The starting design was a 126-residue nanobody, modelled with its CDR3 lying along a strand of the target, a RelE/ParE family toxin from a type II toxin-antitoxin system of unclassified Chloroflexota. All structures and changes in binding described here were computed, not measured.

Target sequence: MYEINLSKKVEKELKNLRRSQPKHASQVKEKIDSLAYNPRSQDSKKVITRPEYLRVDSGEYRIFYKVFDNRKEIEIYRVDPRKDAFRW

Starting nanobody: QVQLQESGGGLVMTGGSLRLSCAVSGRTSIVAEVAWFRQAPGKEREFVSGMTVRKGITYSADSVKDRFTISRDKTKNTVYLQMNSLKPEDTAVYYCAASRLVYKEGYYEPENYDYWGQGTQVTVSS

Predicted complex (target, then binder):
């Protein structure tokens, strides 16, 4: 089982999402939680421009993360609306 | 399913000390972080101190960081809050909370925590 770590940016993004769209925030959190059991699910894909990163979708939101298998850790780097997911 | 049980609250004089305990049971393997919160009458619940389970990294609110120390006993699945140099403004119900996620920096909002204890009263008298 992998430990999931949130970056400071993601902590703020989730806080803002909980205030504005609490149902979407709950769905995103459930998807993040699921990565602890299956970090490379069927719907997970490499980020083309940064292949050390993976992405997975939760409805209209895209979650960007990196898996560190040797430490059994996941770092969540970004959560964006899918339409804005190309902005770094 | 994770259950949290606080103990160790009570009445103490200004300048005194207490140690609170939080026993963690159930599916403890899913717990990534344990934190203490407190709520004084008429106030919002506020973060006090937290600890990551695997690495043991600790965080404390500025108002308590020189007086309170969070620690743990891995063999008993128990997290402690050692409270020294207590002041009347520390009077509150103290809650233990647990999260499935690690919050490395930033806000320690109650909404980030998935499991909560019932709370234990700490009263600091002059």
């Amino acid at each position: 089982m992998y430990e999931i770590n949130l970056s400071k940016k993601v902590e703020k993004e989730l806080k803002n999402l909980r205030r504005s769209q609490p149902k979407h925030a709950s769905q995103v959190k459930e998807k993040i939680d699921s990565l602890a059991y299956n970090p490379r699910s069927q719907d997970s894909k490499k980020v083309i421009t940064r292949p050390e990163y993976l992405r997975v979708d939760s409805g209209e939101y895209r979650i960007f993360y990196k898996v560190f298998d040797n430490r059994k850790e996941i770092e969540i780097y970004r959560v964006d609306p899918r339409k804005d997911a190309f902005r770094w | 399913q994770v259950q949290l049980q606080e103990s160790g609250g009570g009445l103490v004089m200004t300048g005194g000390s207490l140690r609170l305990s939080c026993a963690v049971s159930g599916r403890t393997s899913i717990v990534a972080e344990v934190a203490w919160f407190r709520q004084a009458p008429g106030k919002e619940r506020e973060f006090v101190s937290g600890m990551t389970v695997r690495k043991g990294i600790t965080y404390s609110a500025d108002s308590v960081k020189d007086r309170f120390t969070i620690s743990r006993d891995k063999t008993k699945n128990t997290v402690y809050l050692q409270m020294n140099s207590l002041k009347p403004e520390d009077t509150a119900v103290y809650y233990c909370a647990a999260s499935r996620l690690v919050y490395k920096e930033g806000y320690y909002e109650p909404e980030n925590y998935d499991y909560w204890g019932q709370g234990t009263q700490v009263t600091v008298s002059s």

Numbering is sequential along each chain, with no antibody scheme. In CDR3, Val102 paired its backbone with target Ile4 and Leu6, while its neighbour Leu101 lay between that strand and the target helix bearing Lys29, Ile32 and Asp33. The later part of the loop followed another target helix, from Lys8 to Arg18. CDR1 met target Met1 and Tyr37, and CDR2 reached target Glu3 and residues 71 to 73. Each variant was built on and compared with the best design so far, the working design.

The first variant changed valine 102 to isoleucine, lysine 104 to arginine and asparagine 112 to alanine. The valine had rested against target Glu3 and Asn5, the lysine had formed a salt bridge with Glu75, and the asparagine had hydrogen-bonded to Arg18. The predicted effect on binding was strongly unfavorable. No reliable pose emerged to show which edit was responsible.

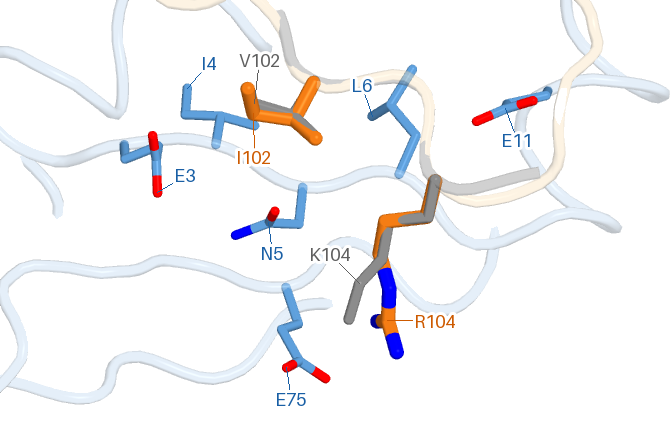
Valine 102 to isoleucine and lysine 104 to arginine near target Glu3, Asn5 and Glu75, with old side chains gray, new ones orange and target residues blue. Here and below, any dashes link polar atoms that lie close in one sampled model; a bond that most other predictions lack is treated as absent in the text.

Next came valine 102 to arginine, glutamate 105 to leucine and asparagine 112 to aspartate, replacing residues that touched the target's strand, Lys8 and Arg18, respectively. The modelled complex seemed far more loosely bound. Its geometry was uncertain, though a long, charged side chain may fit poorly where the backbones pair.

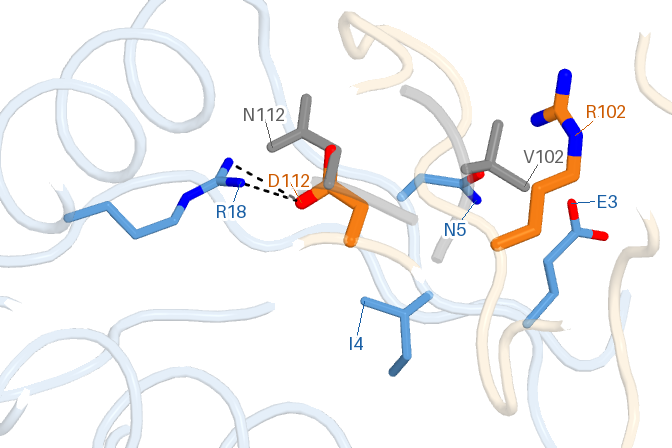
Valine 102 to arginine and asparagine 112 to aspartate, with target Glu3, Asn5 and Arg18.

The third variant took arginine 27 to leucine, leucine 101 to isoleucine and tyrosine 103 to phenylalanine. The arginine had hydrogen-bonded to target Tyr37, the leucine had occupied the groove between strand and helix, and the tyrosine had leaned on target Leu6 and Glu11. It behaved in the prediction as a poorer binder. It could not be placed with confidence, although two of the edits were chemically conservative.

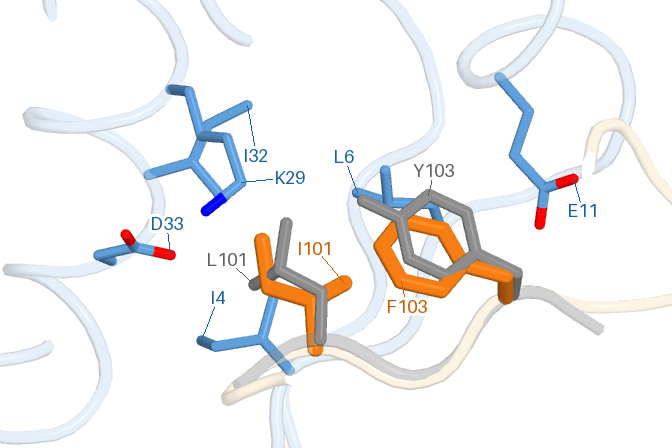
Leucine 101 to isoleucine and tyrosine 103 to phenylalanine among target Ile4, Leu6, Glu11 and Ile32.

Another combined arginine 54 to threonine, valine 102 to alanine and glycine 106 to arginine. Binder Arg54 had bonded to the backbone of target Arg71 and Lys72, the valine had lain along the strand, and the glycine had grazed target Glu11. Against the working design, predicted binding was much weaker. The pose was unresolved, so lost reach at 54, lost packing at 102 and crowding at 106 all remained possible causes.

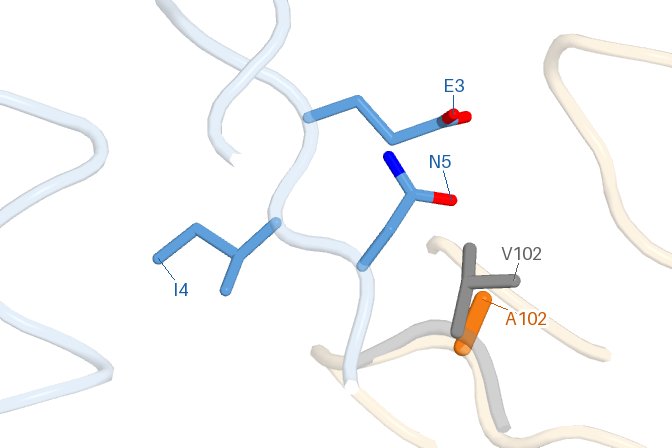
Valine 102 to alanine, laid onto the earlier design's pose beside target Glu3, Ile4 and Asn5.

Arginine 54 to histidine and valine 102 to leucine revisited those sites, together with tyrosine 107 to phenylalanine, where the ring had brushed target Glu11 and Lys15. The computed effect was very unfavorable, again without a dependable pose. Every replacement of binder Val102 had fared badly, suggesting a need for its small, branched, strand-favoring shape, but none was made alone.

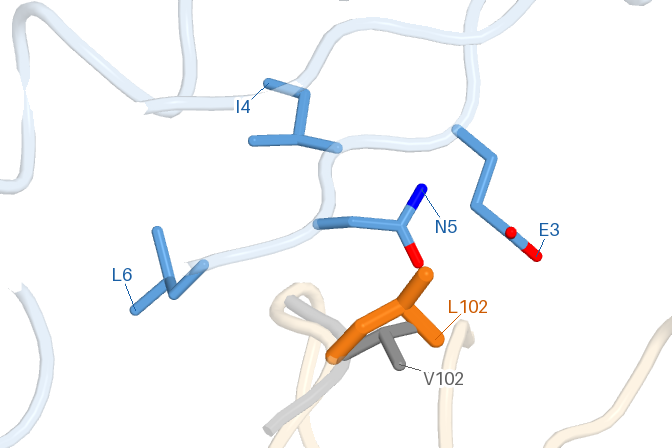
Valine 102 to leucine, superposed on the earlier design's pose along target Glu3 to Leu6.

Leucine 101 to tyrosine altered the residue nestled against target Ile4, Leu6, Lys29 and Ile32. The modelled complex seemed more tightly bound, and this became the working design. Tyrosine kept those contacts and added packing and a hydrogen bond with target Asp33. A ring tipped with a hydroxyl probably suited a greasy groove with a polar rim. Elsewhere, binder Lys104 gained a backbone bond to target Leu6 and binder Glu111 a salt bridge to target Arg18, while the loop's backbone bonds to target Glu11 were lost.

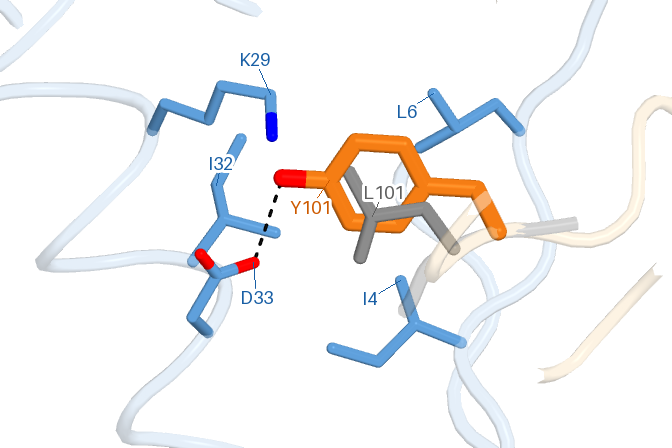
Leucine 101 to tyrosine among target Ile4, Leu6, Lys29, Ile32 and Asp33.

Onto this went serine 29 to aspartate, arginine 100 to leucine and tyrosine 107 to glycine. The serine had skimmed target Met1, the arginine had paired with Asp33, and the tyrosine now lay against Lys8. The variant behaved as a greatly improved binder in the prediction, and all three edits were carried forward. The new residues made only glancing contacts, but binder Tyr101 exchanged packing against target Lys29 for a hydrogen bond. Removing the arginine may have let Tyr101 settle, or glycine may have relaxed the loop; the contacts did not fully explain so large a gain.

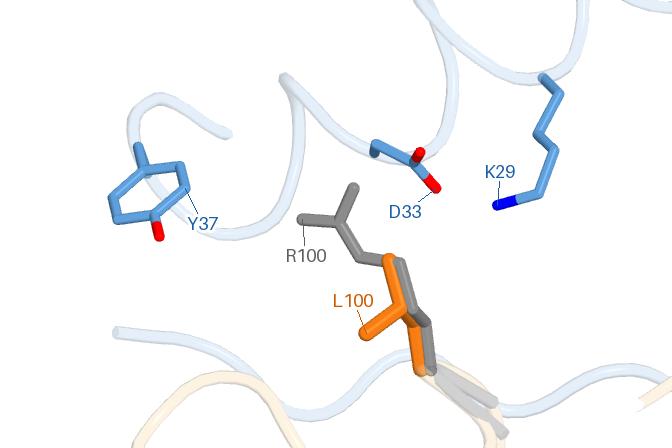
Arginine 100 to leucine near target Lys29, Asp33 and Tyr37.

The next variant changed tyrosine 101 to glutamate, glycine 107 back to tyrosine and aspartate 114 to alanine. The tyrosine had filled the groove, the glycine had lightly touched target Lys8 and Glu11, and the aspartate had formed a salt bridge with target Lys29. It was predicted to bind far more weakly than the working design. No trustworthy pose was found, but putting a charge among hydrophobic residues and removing a salt bridge could both have been costly.

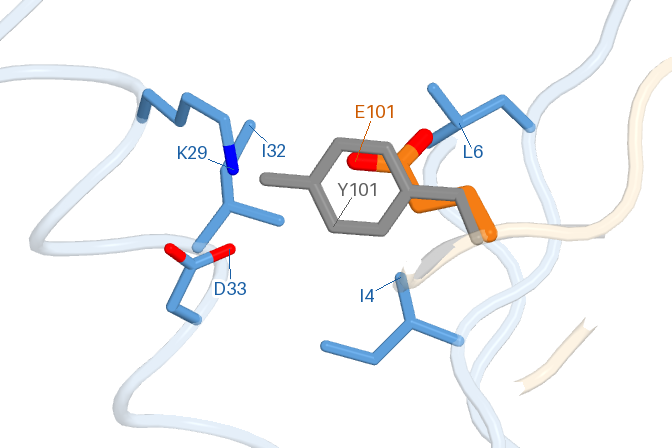
Tyrosine 101 to glutamate, overlaid on the earlier design's pose with target Ile4, Leu6, Lys29, Ile32 and Asp33.

Tyrosine 101 to leucine, alone, replaced the residue hydrogen-bonded to target Lys29 and Asp33. The effect on computed binding was sharply unfavorable. Leucine still packed into the groove but made neither bond, which pointed to the polar rim as an important part of tyrosine's advantage.

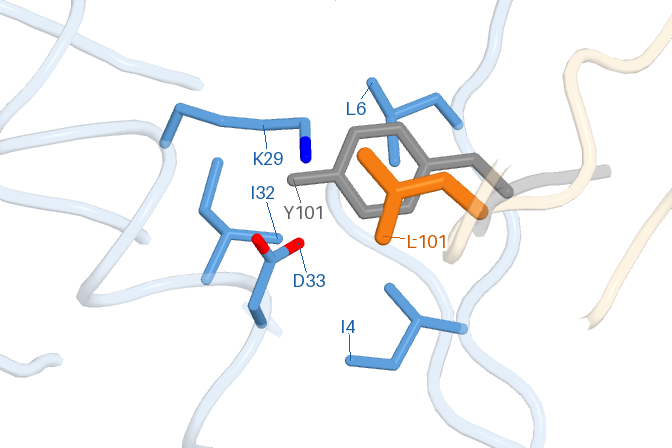
Tyrosine 101 to leucine, with target Ile4, Leu6, Lys29, Ile32 and Asp33.

Aspartate 29 to serine reverted a CDR1 residue that scarcely reached target Met1. The modelled complex seemed about as tightly bound, and the aspartate stayed. Serine was equally peripheral, so the earlier joint gain probably came from binder position 100, 107 or both.

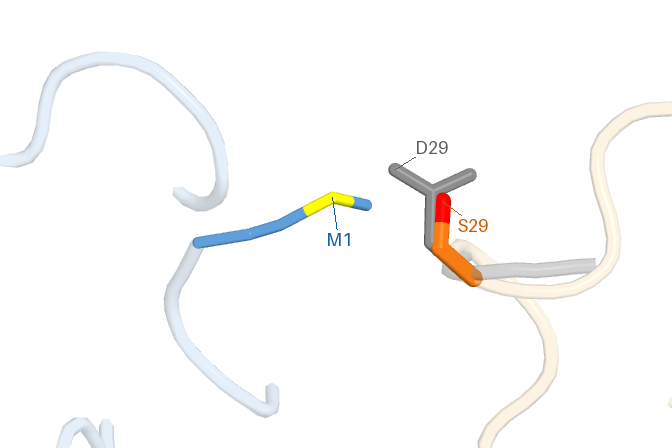
Aspartate 29 to serine beside target Met1.

Arginine 54 to asparagine, glycine 107 to lysine and glutamate 111 to phenylalanine followed. The arginine had bonded to the target backbone at Met1, Arg71 and Lys72, the glycine had grazed Lys8 and Glu11, and the glutamate had paired with Arg18 and Arg19. This variant modelled as a severely compromised binder. Asparagine hydrogen-bonded to target Glu3 instead, lysine found no steady partner, and phenylalanine met target Arg18 without the salt bridges. Binder Lys104 also lost its backbone bond to target Leu6. The loss of polar anchors on both flanks was a plausible cause.

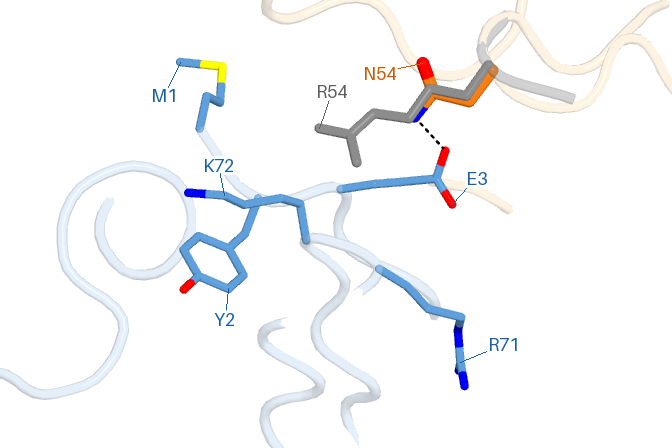
Arginine 54 to asparagine near target Met1, Glu3, Arg71 and Lys72.

Tyrosine 101 to tryptophan exchanged the ring that spanned the groove from target Ile4 to Asp33. Predicted binding was weaker than the working design's. Tryptophan reached target Leu14 and kept a hydrogen bond to Asp33, but lost the packing on Asp33 and the bond to Lys29. Extra hydrophobic contact apparently did not repay a poorer fit at the rim.

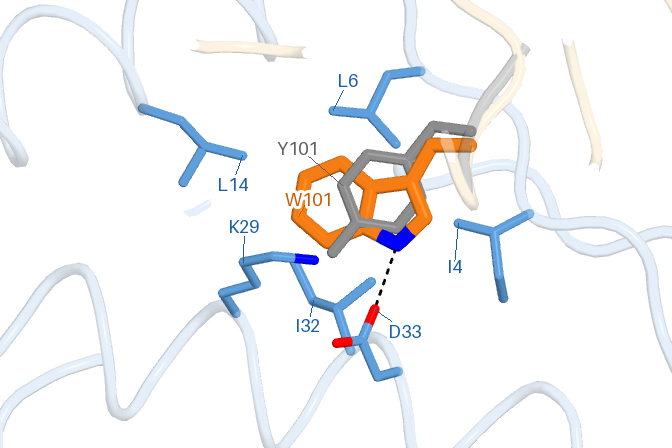
Tyrosine 101 to tryptophan among target Ile4, Leu6, Leu14, Lys29, Ile32 and Asp33.

Glutamate 105 to aspartate shortened a side chain lying against target Lys8. The predicted effect was essentially nil, and the glutamate was retained. Aspartate hardly reached the lysine, suggesting that close packing there mattered little, at least with the charge preserved.

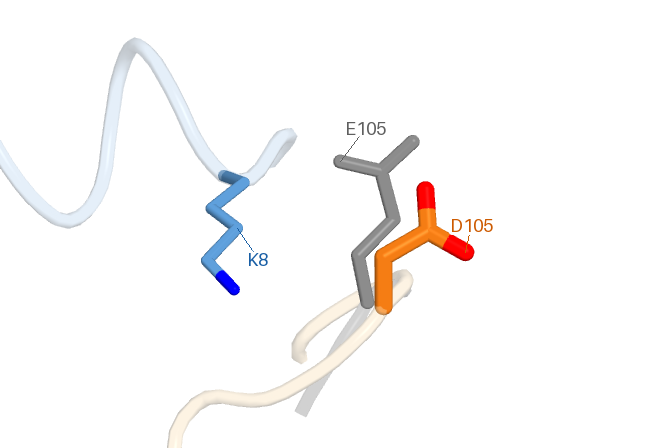
Glutamate 105 to aspartate beside target Lys8.

Leucine 100 to aspartate put a charge where there had been only light contact with target Ile4, Lys29 and Asp33. The computed complex seemed much more loosely bound. Aspartate formed a salt bridge with target Lys29 but sat close to Asp33, and binder Tyr101 lost its bond to that lysine. Repulsion and competition for the lysine probably outweighed the new pairing.

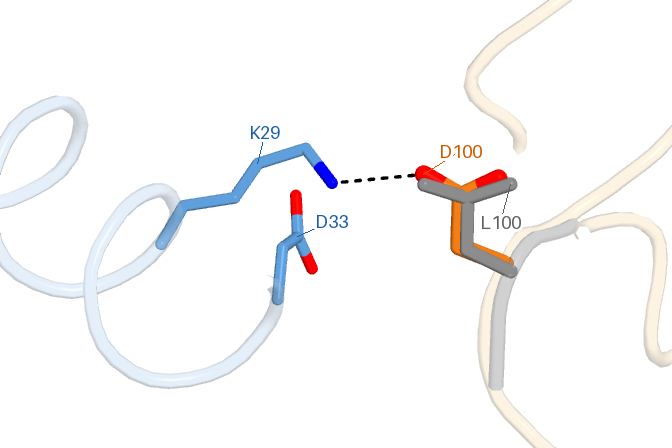
Leucine 100 to aspartate, with target Lys29 and Asp33.

Then came arginine 54 to valine, tyrosine 103 to asparagine and aspartate 114 to glutamate. The old residues had engaged the target's backbone, its Leu6 and Glu11, and its Lys29, respectively. The variant behaved as a much poorer binder in the prediction. Its placement was unreliable, though valine could not have supplied arginine's side-chain hydrogen bonds, nor asparagine the broad face of a ring.

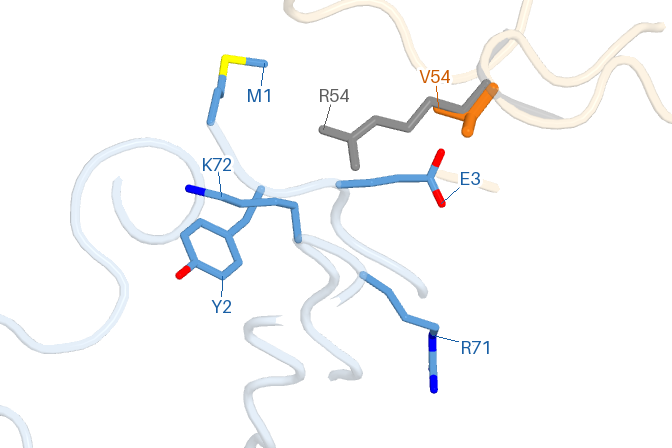
Arginine 54 to valine, laid onto the earlier design's pose near target Met1, Glu3, Arg71 and Lys72.

Isoleucine 30 to phenylalanine enlarged a CDR1 residue resting on target Met1. Variant and working design were predicted to bind about equally, so the isoleucine stayed. The ring touched target Tyr37 as well as Met1, but more contact at this edge seemed to add little.

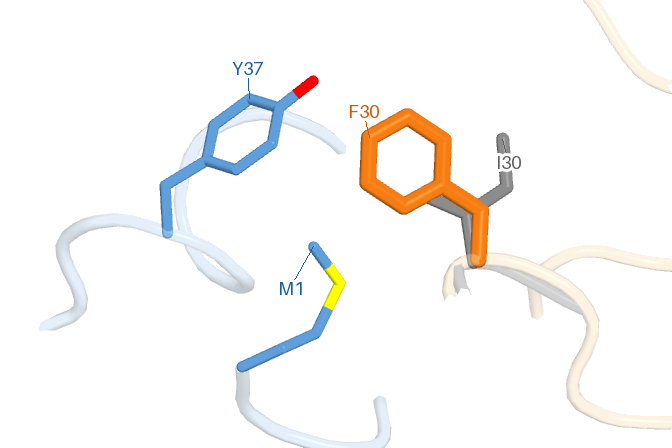
Isoleucine 30 to phenylalanine beside target Met1 and Tyr37.

Leucine 100 to aspartate returned with glutamate 111 to tryptophan and asparagine 112 to arginine. The leucine had skirted the groove, the glutamate had paired with target Arg18 and Arg19, and the asparagine had bonded to target Glu11 and Arg18. The computed effect was heavily unfavorable. Aspartate again sat between target Lys29 and Asp33, and binder Asp114 lost its salt bridge. Tryptophan spread along the helix without glutamate's charge pairing, while arginine paired with target Glu11 but approached Lys8. Each new salt bridge thus brought a likely repulsion with it.

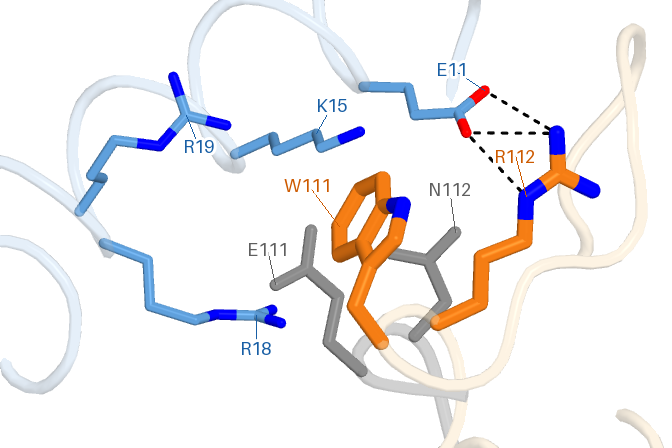
Glutamate 111 to tryptophan and asparagine 112 to arginine, with target Glu11, Lys15, Arg18 and Arg19.

Leucine 100 to tyrosine, tyrosine 103 to asparagine and asparagine 112 to serine changed residues touching the groove's rim, target Leu6, and target Glu11 and Arg18, respectively. Binding was predicted to be far weaker than the working design's. Without a credible pose, the loss could not be assigned to any one edit.

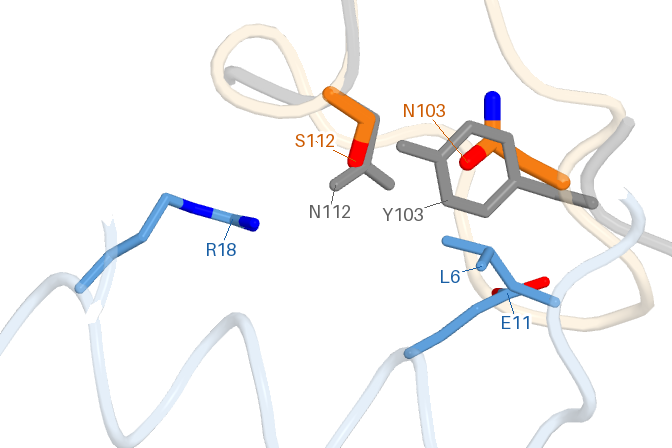
Tyrosine 103 to asparagine and asparagine 112 to serine near target Leu6, Glu11 and Arg18.

The best design overall carried serine 29 to aspartate, arginine 100 to leucine, leucine 101 to tyrosine and tyrosine 107 to glycine. Its interface was confidently modelled, and its predicted binding was far better than at the start.

Final nanobody: QVQLQESGGGLVMTGGSLRLSCAVSGRTDIVAEVAWFRQAPGKEREFVSGMTVRKGITYSADSVKDRFTISRDKTKNTVYLQMNSLKPEDTAVYYCAASLYVYKEGGYEPENYDYWGQGTQVTVSS

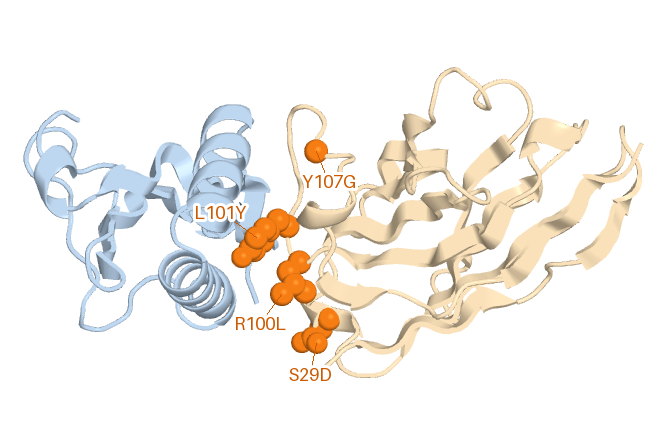
The whole final complex, with the target pale blue, the binder pale orange and side chains that differ from the start as orange spheres.

The predictions most clearly favored tyrosine at binder position 101, covering target Ile4, Leu6 and Ile32 while bonding to Lys29 and Asp33; leucine and tryptophan both did less well. Beside it they favored uncharged leucine at 100, with glycine at 107 a possible contributor. On the weaker evidence of combined edits, they favored keeping binder Val102, Tyr103 and Lys104 along the strand, the long hydrogen-bond donor Arg54, neutral polar Asn112, and acidic Glu111 and Asp114 facing the target's basic side chains. Binder positions 29, 30 and 105 tolerated the edits tried. The predictions argued against aspartate at 100, against salt bridges that also bring like charges together, and against trading well-placed polar contacts for bulk.